Supplementary Note: Sequential mutation of a nanobody against a thioesterase-like protein from Shewanellaceae

The target is a thioesterase-like protein from Shewanellaceae; the sequence used may be one domain of it.

Target sequence: MANSNKCGTQKNSDKQENIDKLLSELQQTWYRTIPVSGFMKIMPVAYSDKEFRVTAPLEPNINLHQTMFAGSIYTLMTLTGWGMVWLQQSLADLQGDIVLVDAKVRYLAPIETAPVAKVSWPDTDMSVLSKGRRLKVKLEVKLYCGDSCCATFEGLYISKPKVSTPG

Starting nanobody, the first reference: QVQLQESGGGVVGPGGSLRLACAFSGRTFSDYPMAWFRQTPGEERDFVAAITPILGITSYGDFVEGRFTITRDNAKNTVNLQMNFLKPEDTADYYCAAGYLPGRREAFYYWGQGTQVTVSS

Modelled complex:
Amino acid sequence: MANSNKCGTQKNSDKQENIDKLLSELQQTWYRTIPVSGFMKIMPVAYSDKEFRVTAPLEPNINLHQTMFAGSIYTLMTLTGWGMVWLQQSLADLQGDIVLVDAKVRYLAPIETAPVAKVSWPDTDMSVLSKGRRLKVKLEVKLYCGDSCCATFEGLYISKPKVSTPG
Amino acid sequence: QVQLQESGGGVVGPGGSLRLACAFSGRTFSDYPMAWFRQTPGEERDFVAAITPILGITSYGDFVEGRFTITRDNAKNTVNLQMNFLKPEDTADYYCAAGYLPGRREAFYYWGQGTQVTVSS
Repeated sequence: MANSNKCGTQKNSDKQENIDKLLSELQQTWYRTIPVSGFMKIMPVAYSDKEFRVTAPLEPNINLHQTMFAGSIYTLMTLTGWGMVWLQQSLADLQGDIVLVDAKVRYLAPIETAPVAKVSWPDTDMSVLSKGRRLKVKLEVKLYCGDSCCATFEGLYISKPKVSTPG
Repeated sequence: QVQLQESGGGVVGPGGSLRLACAFSGRTFSDYPMAWFRQTPGEERDFVAAITPILGITSYGDFVEGRFTITRDNAKNTVNLQMNFLKPEDTADYYCAAGYLPGRREAFYYWGQGTQVTVSS
């Protein structure tokens, strides 16, 4: 066998499976709670090495020039940042209500094929949420067509801790 | 827990058609992206097609060239692959897979036993 039938180490395989399951739950959360995300067909691709990647097809997001509509570009990058905060909270077994409070976008080039949005997690103290304080994080999202960066987004996200109810 | 069972493989001449089916059980089918992969001896499994659970978004490997169609039937808990205009190069074991994300092969964690498709002149 030109043997790429790797069963990876059991521990690494289990960790990646749990991450992929969380990404699936994120997509379901988007579609159920933000219906426009379903119409846009926004889809998580991967999370590894503190980088989260998200895509959307061109077809439902097309404009009259046969490129991606600027509003879809903004929404894709906004939700990529939101999703990163959600993912980091989930990985830390923490909960909070996430809102975007400020954003800046730059449109650098037309998008003619399905792009990939990428965001990296800065080293942010997540424990503030367990102490009942708001998490505040600034995220930079970059949108790529192949190797070319076609848009950038900077968003300030706040997560408000949730009140736990004894069961 | 998830169990997948393929059917519909067989022998067909070039230009012919086959329809593969995959029965899903053990969990809620409508939650899972589904895919078909194929493998020839000595090679890695190649991506053939995938379909998302809620919106039914499909994707295909480049070699498909519009000849195959993946569909899902949530009422029957099945995913199907209609294969038209078959070529000898399509000869392979075809595997049904289920996972969490349709965009990466590594995100498919559950696999059937496979069904053989042979295209011979």

All structures and binding outcomes below are computed, not measured, and any of them may be mistaken.

The first round combines L55H in CDR2 with Y109N in CDR3. In the reference (the best design so far), L55 packs against the target's Y31 and G38. Y109 lies against E17 and D20 on a target helix, hydrogen-bonding to D20 and to the backbone of Q16 and E17. The pair comes out far behind in the prediction, and the reference stays. The model finds no placement reliable enough to read new contacts from. A likely factor is that asparagine lacks the aromatic ring that tyrosine lays on the helix, though L55H may contribute.

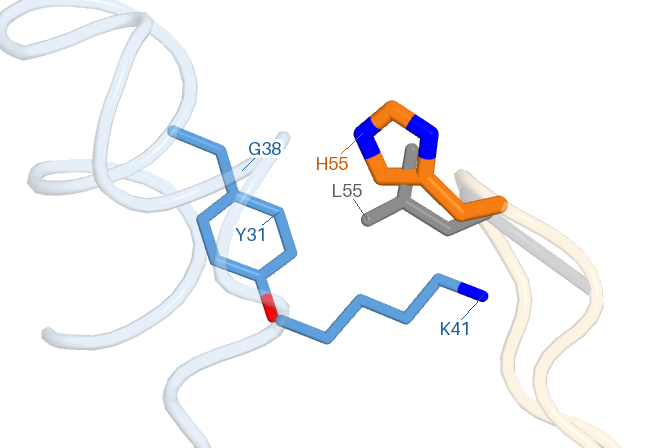
Close-up of L55H laid onto the earlier design's pose, with the old side chain in gray, the new one in orange and target residues Y31, G38 and K41 in blue. Dashes in these pictures mark polar contacts in a single prediction; the description keeps to bonds found in a majority of the models.

Another round pairs D31Y in CDR1 with Y109H in CDR3. D31 makes only slight contact with the target's Q28, whereas Y109 has the helix contacts just described. In the prediction this variant comes out far behind, so the reference is unchanged. Its pose is too uncertain to show what Y31 or H109 would touch. Histidine is smaller than tyrosine and has no hydroxyl, which may weaken the hold on the helix, but the mutations are not separated.

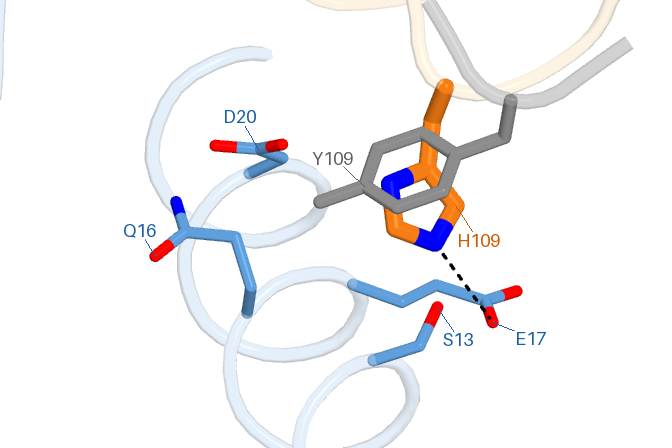
Close-up of Y109H with target residues S13, Q16, E17 and D20.

T52S in CDR2 and R104Y in CDR3 come next. T52 has no steady contact with the target. R104 forms a salt bridge with the target's D20, hydrogen-bonds to the backbone of V45, and packs on V45 and A46. The double mutant comes out far behind in the prediction and is not carried forward. Without a dependable pose, the new contacts are unknown. Tyrosine has no positive charge to pair with D20, probably the more serious loss here.

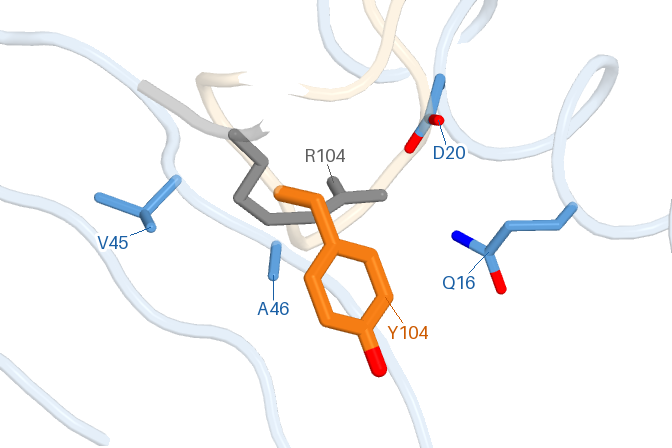
Close-up of R104Y laid onto the earlier design's pose, with target residues Q16, D20, V45 and A46.

The following round changes two CDR3 positions, E106N and Y109W. E106 only grazes the target's D20, while Y109 both packs on the helix and hydrogen-bonds to it. Again the variant comes out far behind in the prediction, and the reference holds. The modelled complex is not settled enough to list contacts. Tryptophan keeps an aromatic surface but is bulkier and lacks the hydroxyl, so aromaticity alone may not be enough at 109.

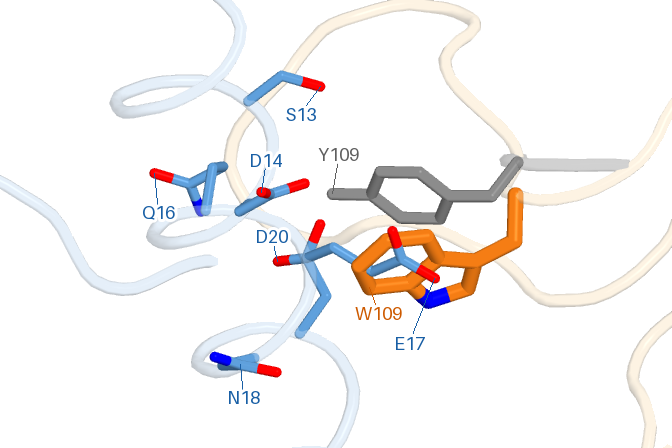
Close-up of Y109W laid onto the earlier design's pose, with target residues S13, D14, Q16, E17, N18 and D20.

L55Y in CDR2 is then tried with Y109H in CDR3. L55 still packs on the target's Y31 and G38, and Y109 still holds E17, D20 and the backbone of Q16. This pair too comes out far behind in the prediction, leaving the reference in place. No new contacts can be assigned with confidence. Y109H has now appeared with two different partners and the same result, which makes it a suspect, though not an isolated cause.

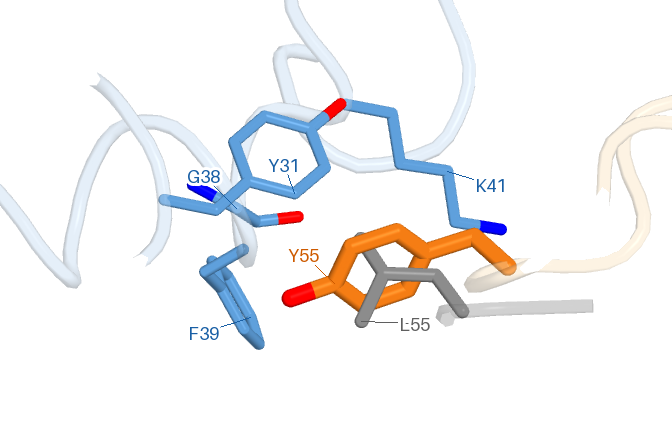
Close-up of L55Y with target residues Y31, G38, F39 and K41.

Two CDR3 tyrosines change together in Y100N and Y109D. Y100 hydrogen-bonds to the target's E17 and packs on E17, D20, K21 and S24; Y109 sits on the same helix, against E17 and D20. The prediction puts the variant far behind, and it is dropped. The model gives no trustworthy interface for it. Both aromatic rings are gone, and D109 would bring a negative charge towards the acidic E17 and D20, which probably repels.

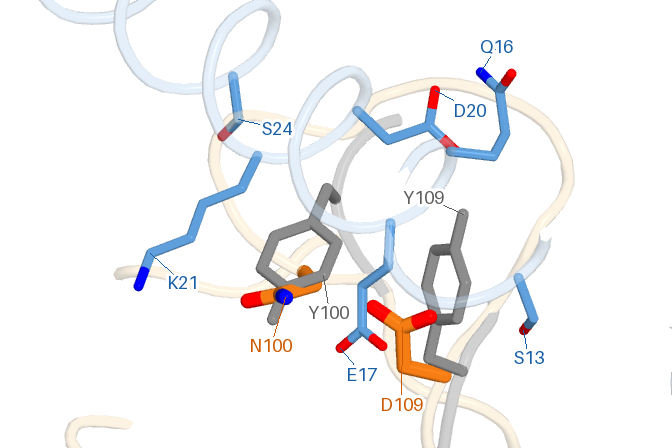
Close-up of Y100N and Y109D laid onto the earlier design's pose, with target residues S13, Q16, E17, D20, K21 and S24.

The next pair is G56D in CDR2 and G103V in CDR3. Neither glycine has a steady contact with the target. In the prediction the variant comes out ahead, and it becomes the reference. D56 still has no steady contact, but V103 packs on M43 and V45 of the target's strand. Elsewhere, I54 now packs on Q28 and the backbone of Y100 hydrogen-bonds to S24. Valine's added nonpolar surface suits M43 and V45, a plausible source of the gain, although G56D came with it.

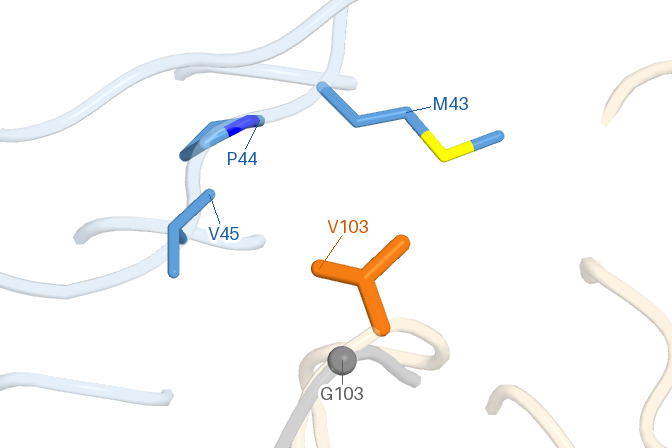
Close-up of G103V with target residues M43, P44 and V45.

On this new reference, I54H in CDR2 is combined with Y109F in CDR3. I54 packs on the target's Q28 and Y31. Y109 packs on E17 and D20, with hydrogen bonds to D20 and the backbone of E17. The variant comes out far behind in the prediction and is discarded. Its contacts cannot be read. Phenylalanine keeps the ring but cannot make the side-chain hydrogen bonds, which suggests that the hydroxyl matters; I54H could also be to blame.

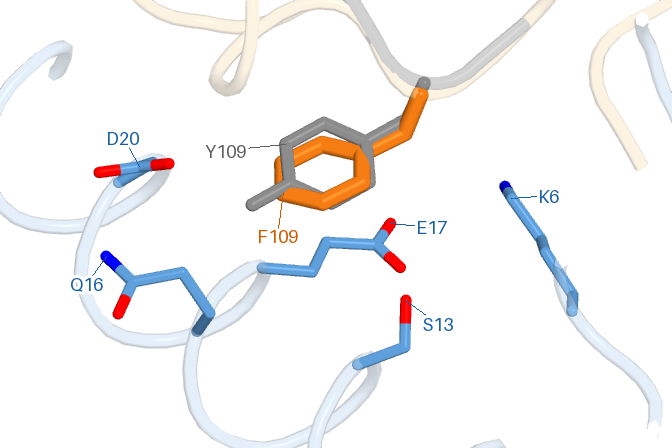
Close-up of Y109F with target residues K6, S13, Q16, E17 and D20.

L55R in CDR2 and L101V in CDR3 follow. L55 packs on the target's Y31 and G38, and L101 on D20 and L23. Together they come out ahead in the prediction and form the new reference. R55 hydrogen-bonds to the backbone of Y31 and packs on Y31 and P35. V101 keeps D20 and L23 and adds V45. The backbones of D31 and T58 gain hydrogen bonds to Q28 and K41, and P53 packs on Q28, while R104 loses its packing on A46. The smaller valine may fit more easily between helix and strand, but the gain cannot be assigned to either mutation.

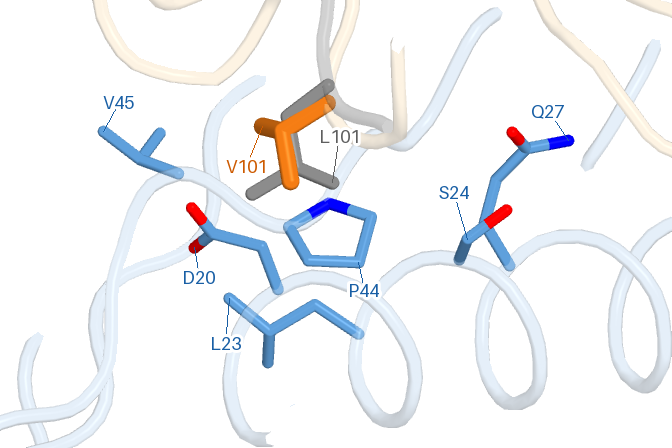
Close-up of L101V with target residues D20, L23, S24, Q27, P44 and V45.

A further round tests T52I in CDR2 with Y110F in CDR3. T52 lightly touches the target's Q27, Y31 and M43, and Y110 hydrogen-bonds to E17. This time the variant comes out behind in the prediction, though not far behind, and the reference stays. I52 no longer reaches M43, and F110 only brushes E17. Packing of P53 on Q28 and of P102 on M43 also disappears. Phenylalanine has no hydroxyl to keep the bond to E17, one likely part of the loss.

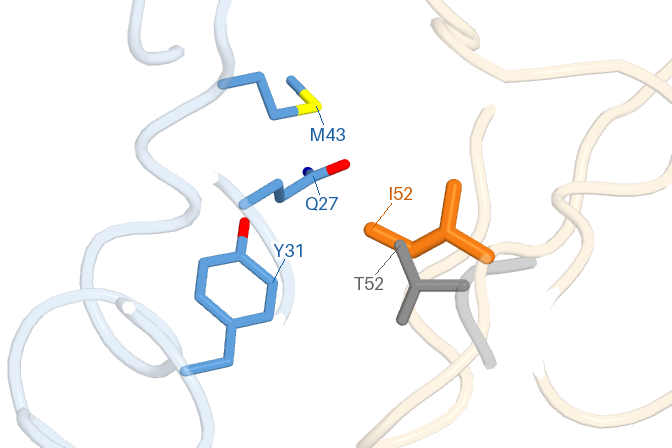
Close-up of T52I with target residues Q27, Y31 and M43.

R55Y and V101I return to positions changed earlier. R55 in CDR2 hydrogen-bonds to the backbone of the target's Y31 and packs on Y31 and P35; V101 in CDR3 packs on D20, L23 and V45. The double mutant comes out behind in the prediction, so both residues remain as they were. Y55 keeps its bond to Y31 but trades P35 for G38, and I101 keeps all of V101's contacts. The backbone bonds from D31 and T58 vanish, as does P53's packing on Q28. These losses elsewhere may explain the result better than the mutated side chains do.

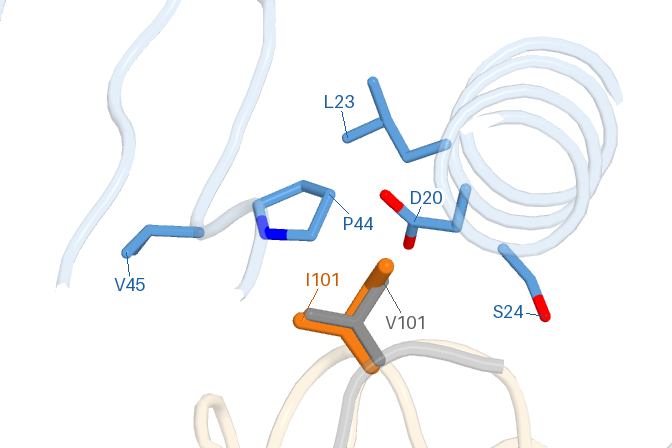
Close-up of V101I with target residues D20, L23, S24, P44 and V45.

T58A in CDR2 is paired with V103Y in CDR3. T58 hydrogen-bonds to the target's K41 through its backbone, and V103 packs on M43 and V45. In the prediction the pair comes out far behind, and the reference is kept. No reliable pose emerges. Alanine still has a backbone that could bond to K41, so the much larger tyrosine at 103 may be the greater problem, perhaps through crowding.

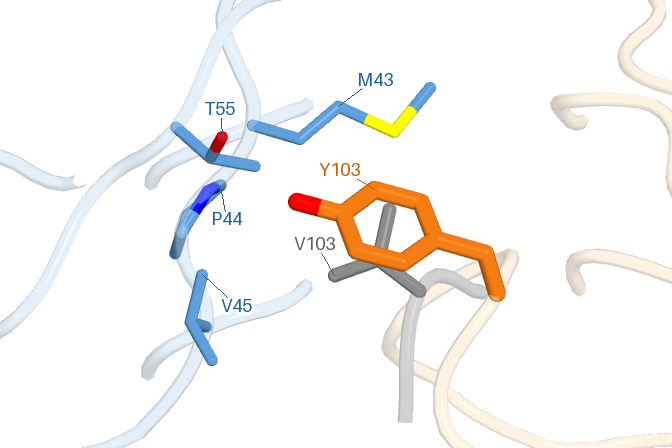
Close-up of V103Y laid onto the earlier design's pose, with target residues M43, P44, V45 and T55.

The CDR3 tyrosines are changed together again, as Y100Q and Y109K. Y100 hydrogen-bonds to the target's E17 and packs along E17, D20, K21 and S24; Y109 packs on and bonds to E17 and D20. Far behind in the prediction, this variant is not kept. The model offers no firm contacts. Lysine's positive charge might have been expected to suit E17 and D20, so charge attraction seems unable to replace two lost aromatic rings.

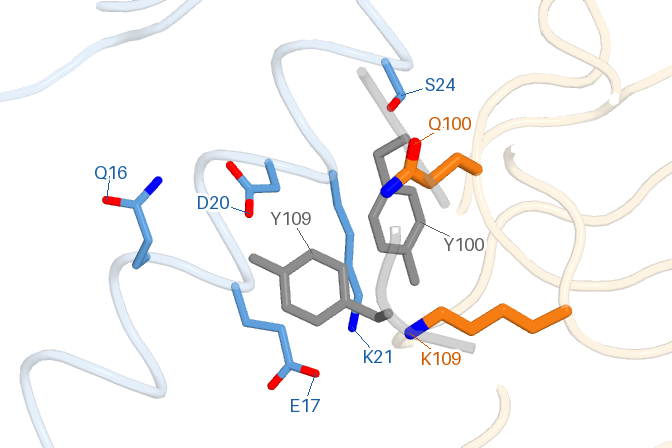
Close-up of Y100Q and Y109K with target residues Q16, E17, D20, K21 and S24.

P33A in CDR1 is tried with I57W in CDR2. P33 merely grazes the target's S24, and I57 packs on Y31 and K41. The variant comes out ahead in the prediction and becomes the reference. A33 has no steady contact, while W57 packs on K41 and M43. R27 gains a salt bridge with E17, R104 packs on A46 again, and Y109 regains its bond to the backbone of Q16. In exchange, D31 loses its bond to Q28, and R55 its bond to Y31 and its packing on P35. Tryptophan's broad nonpolar surface plausibly suits M43.

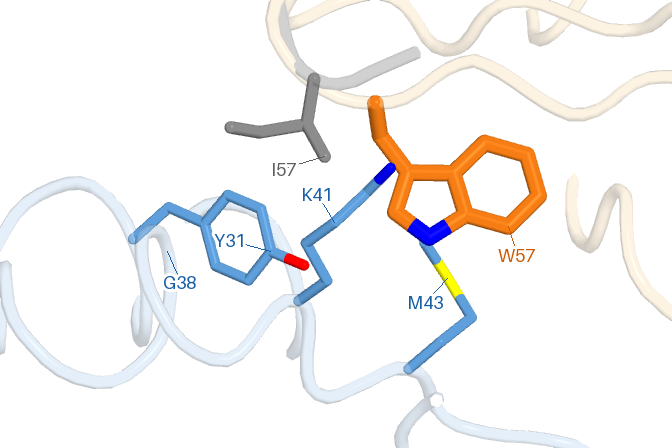
Close-up of I57W with target residues Y31, G38, K41 and M43.

I54S in CDR2 and Y100E in CDR3 are introduced together. I54 packs on the target's Q28 and Y31, and Y100 on E17, D20, K21 and S24, with a hydrogen bond to E17. The outcome is far behind in the prediction, and the reference survives. Its interface cannot be modelled with confidence. E100 would set a negative charge near E17 and D20 and remove the ring, a likely clash of charges.

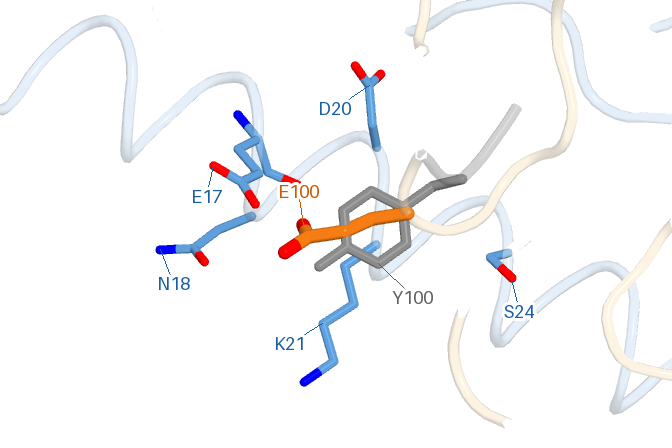
Close-up of Y100E laid onto the earlier design's pose, with target residues E17, N18, D20, K21 and S24.

Another round, confined to CDR2, joins I54F to D56G. I54 packs on the target's Q28 and Y31, while D56 has no steady contact. The variant comes out behind in the prediction and goes no further. F54 keeps Q28 but not Y31, and G56 touches nothing steadily. R55 packs on Y31 and W57 on G38, but W57 loses M43, as does P102, and Y100 loses S24. The larger phenylalanine may disturb its neighbors, though D56G could contribute.

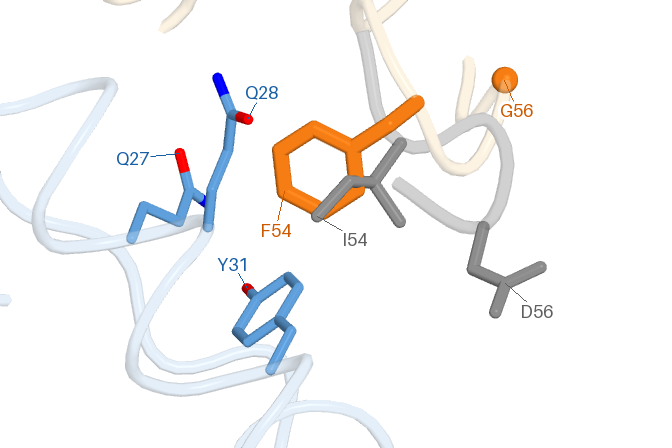
Close-up of I54F and D56G with target residues Q27, Q28 and Y31.

S30D in CDR1 is combined with R55G in CDR2. Neither S30 nor R55 has a steady contact with the target in the reference. The pair comes out ahead in the prediction and is carried forward. D30 and G55 have no steady contacts either, so the contacts do not explain the gain.

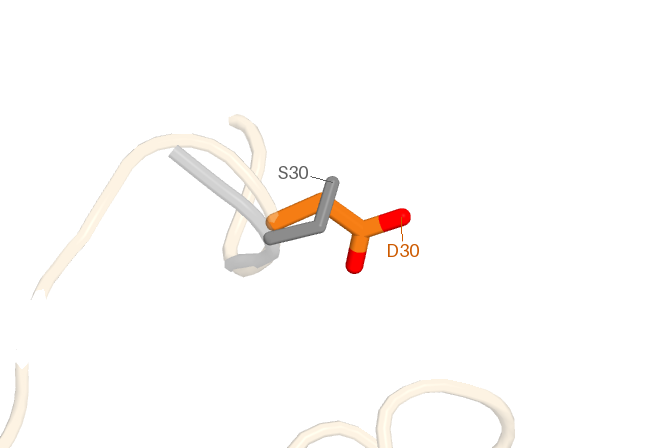
Close-up of S30D, with no target residue close enough to be drawn.

This last variant is the overall best, and comes out far ahead of the starting design in the prediction. It carries S30D, P33A, L55G, G56D, I57W, L101V and G103V.

Final design: QVQLQESGGGVVGPGGSLRLACAFSGRTFDDYAMAWFRQTPGEERDFVAAITPIGDWTSYGDFVEGRFTITRDNAKNTVNLQMNFLKPEDTADYYCAAGYVPVRREAFYYWGQGTQVTVSS

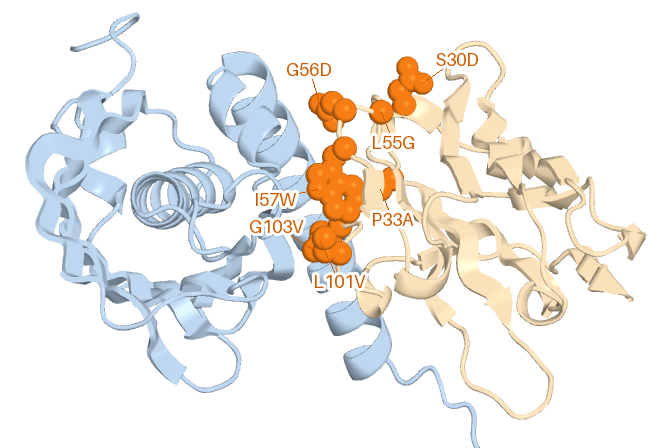
The whole final complex, with the target in pale blue, the binder in pale orange and the side chains that differ from the start as orange spheres.

Taken together, the predictions favor a binder that sets CDR3 tyrosines against the target's acidic helix. Position 109 appears to want tyrosine itself: N, H, W, D, F and K all accompany large losses, though always beside a second mutation. Position 100 also seems to need its tyrosine, since N, Q and E fare no better. R104 pairs its positive charge with D20, and Y110 offers a hydrogen bond to E17; replacing either is unpromising, again with a partner present. Beside the target's M43 and V45, nonpolar side chains look suitable: valine at 103, where tyrosine is doubtful, valine at 101, and tryptophan at 57. Position 55 is more permissive, with leucine, arginine and glycine each serving in a reference. D56, without steady contact when introduced, hydrogen-bonds to Q27 and packs on Y31 in the final model. The things to avoid are added negative charge near E17 and D20, loss of the tyrosine rings or hydroxyls there, and excess bulk at 103. Because every round changes two residues, these remain patterns to test one mutation at a time.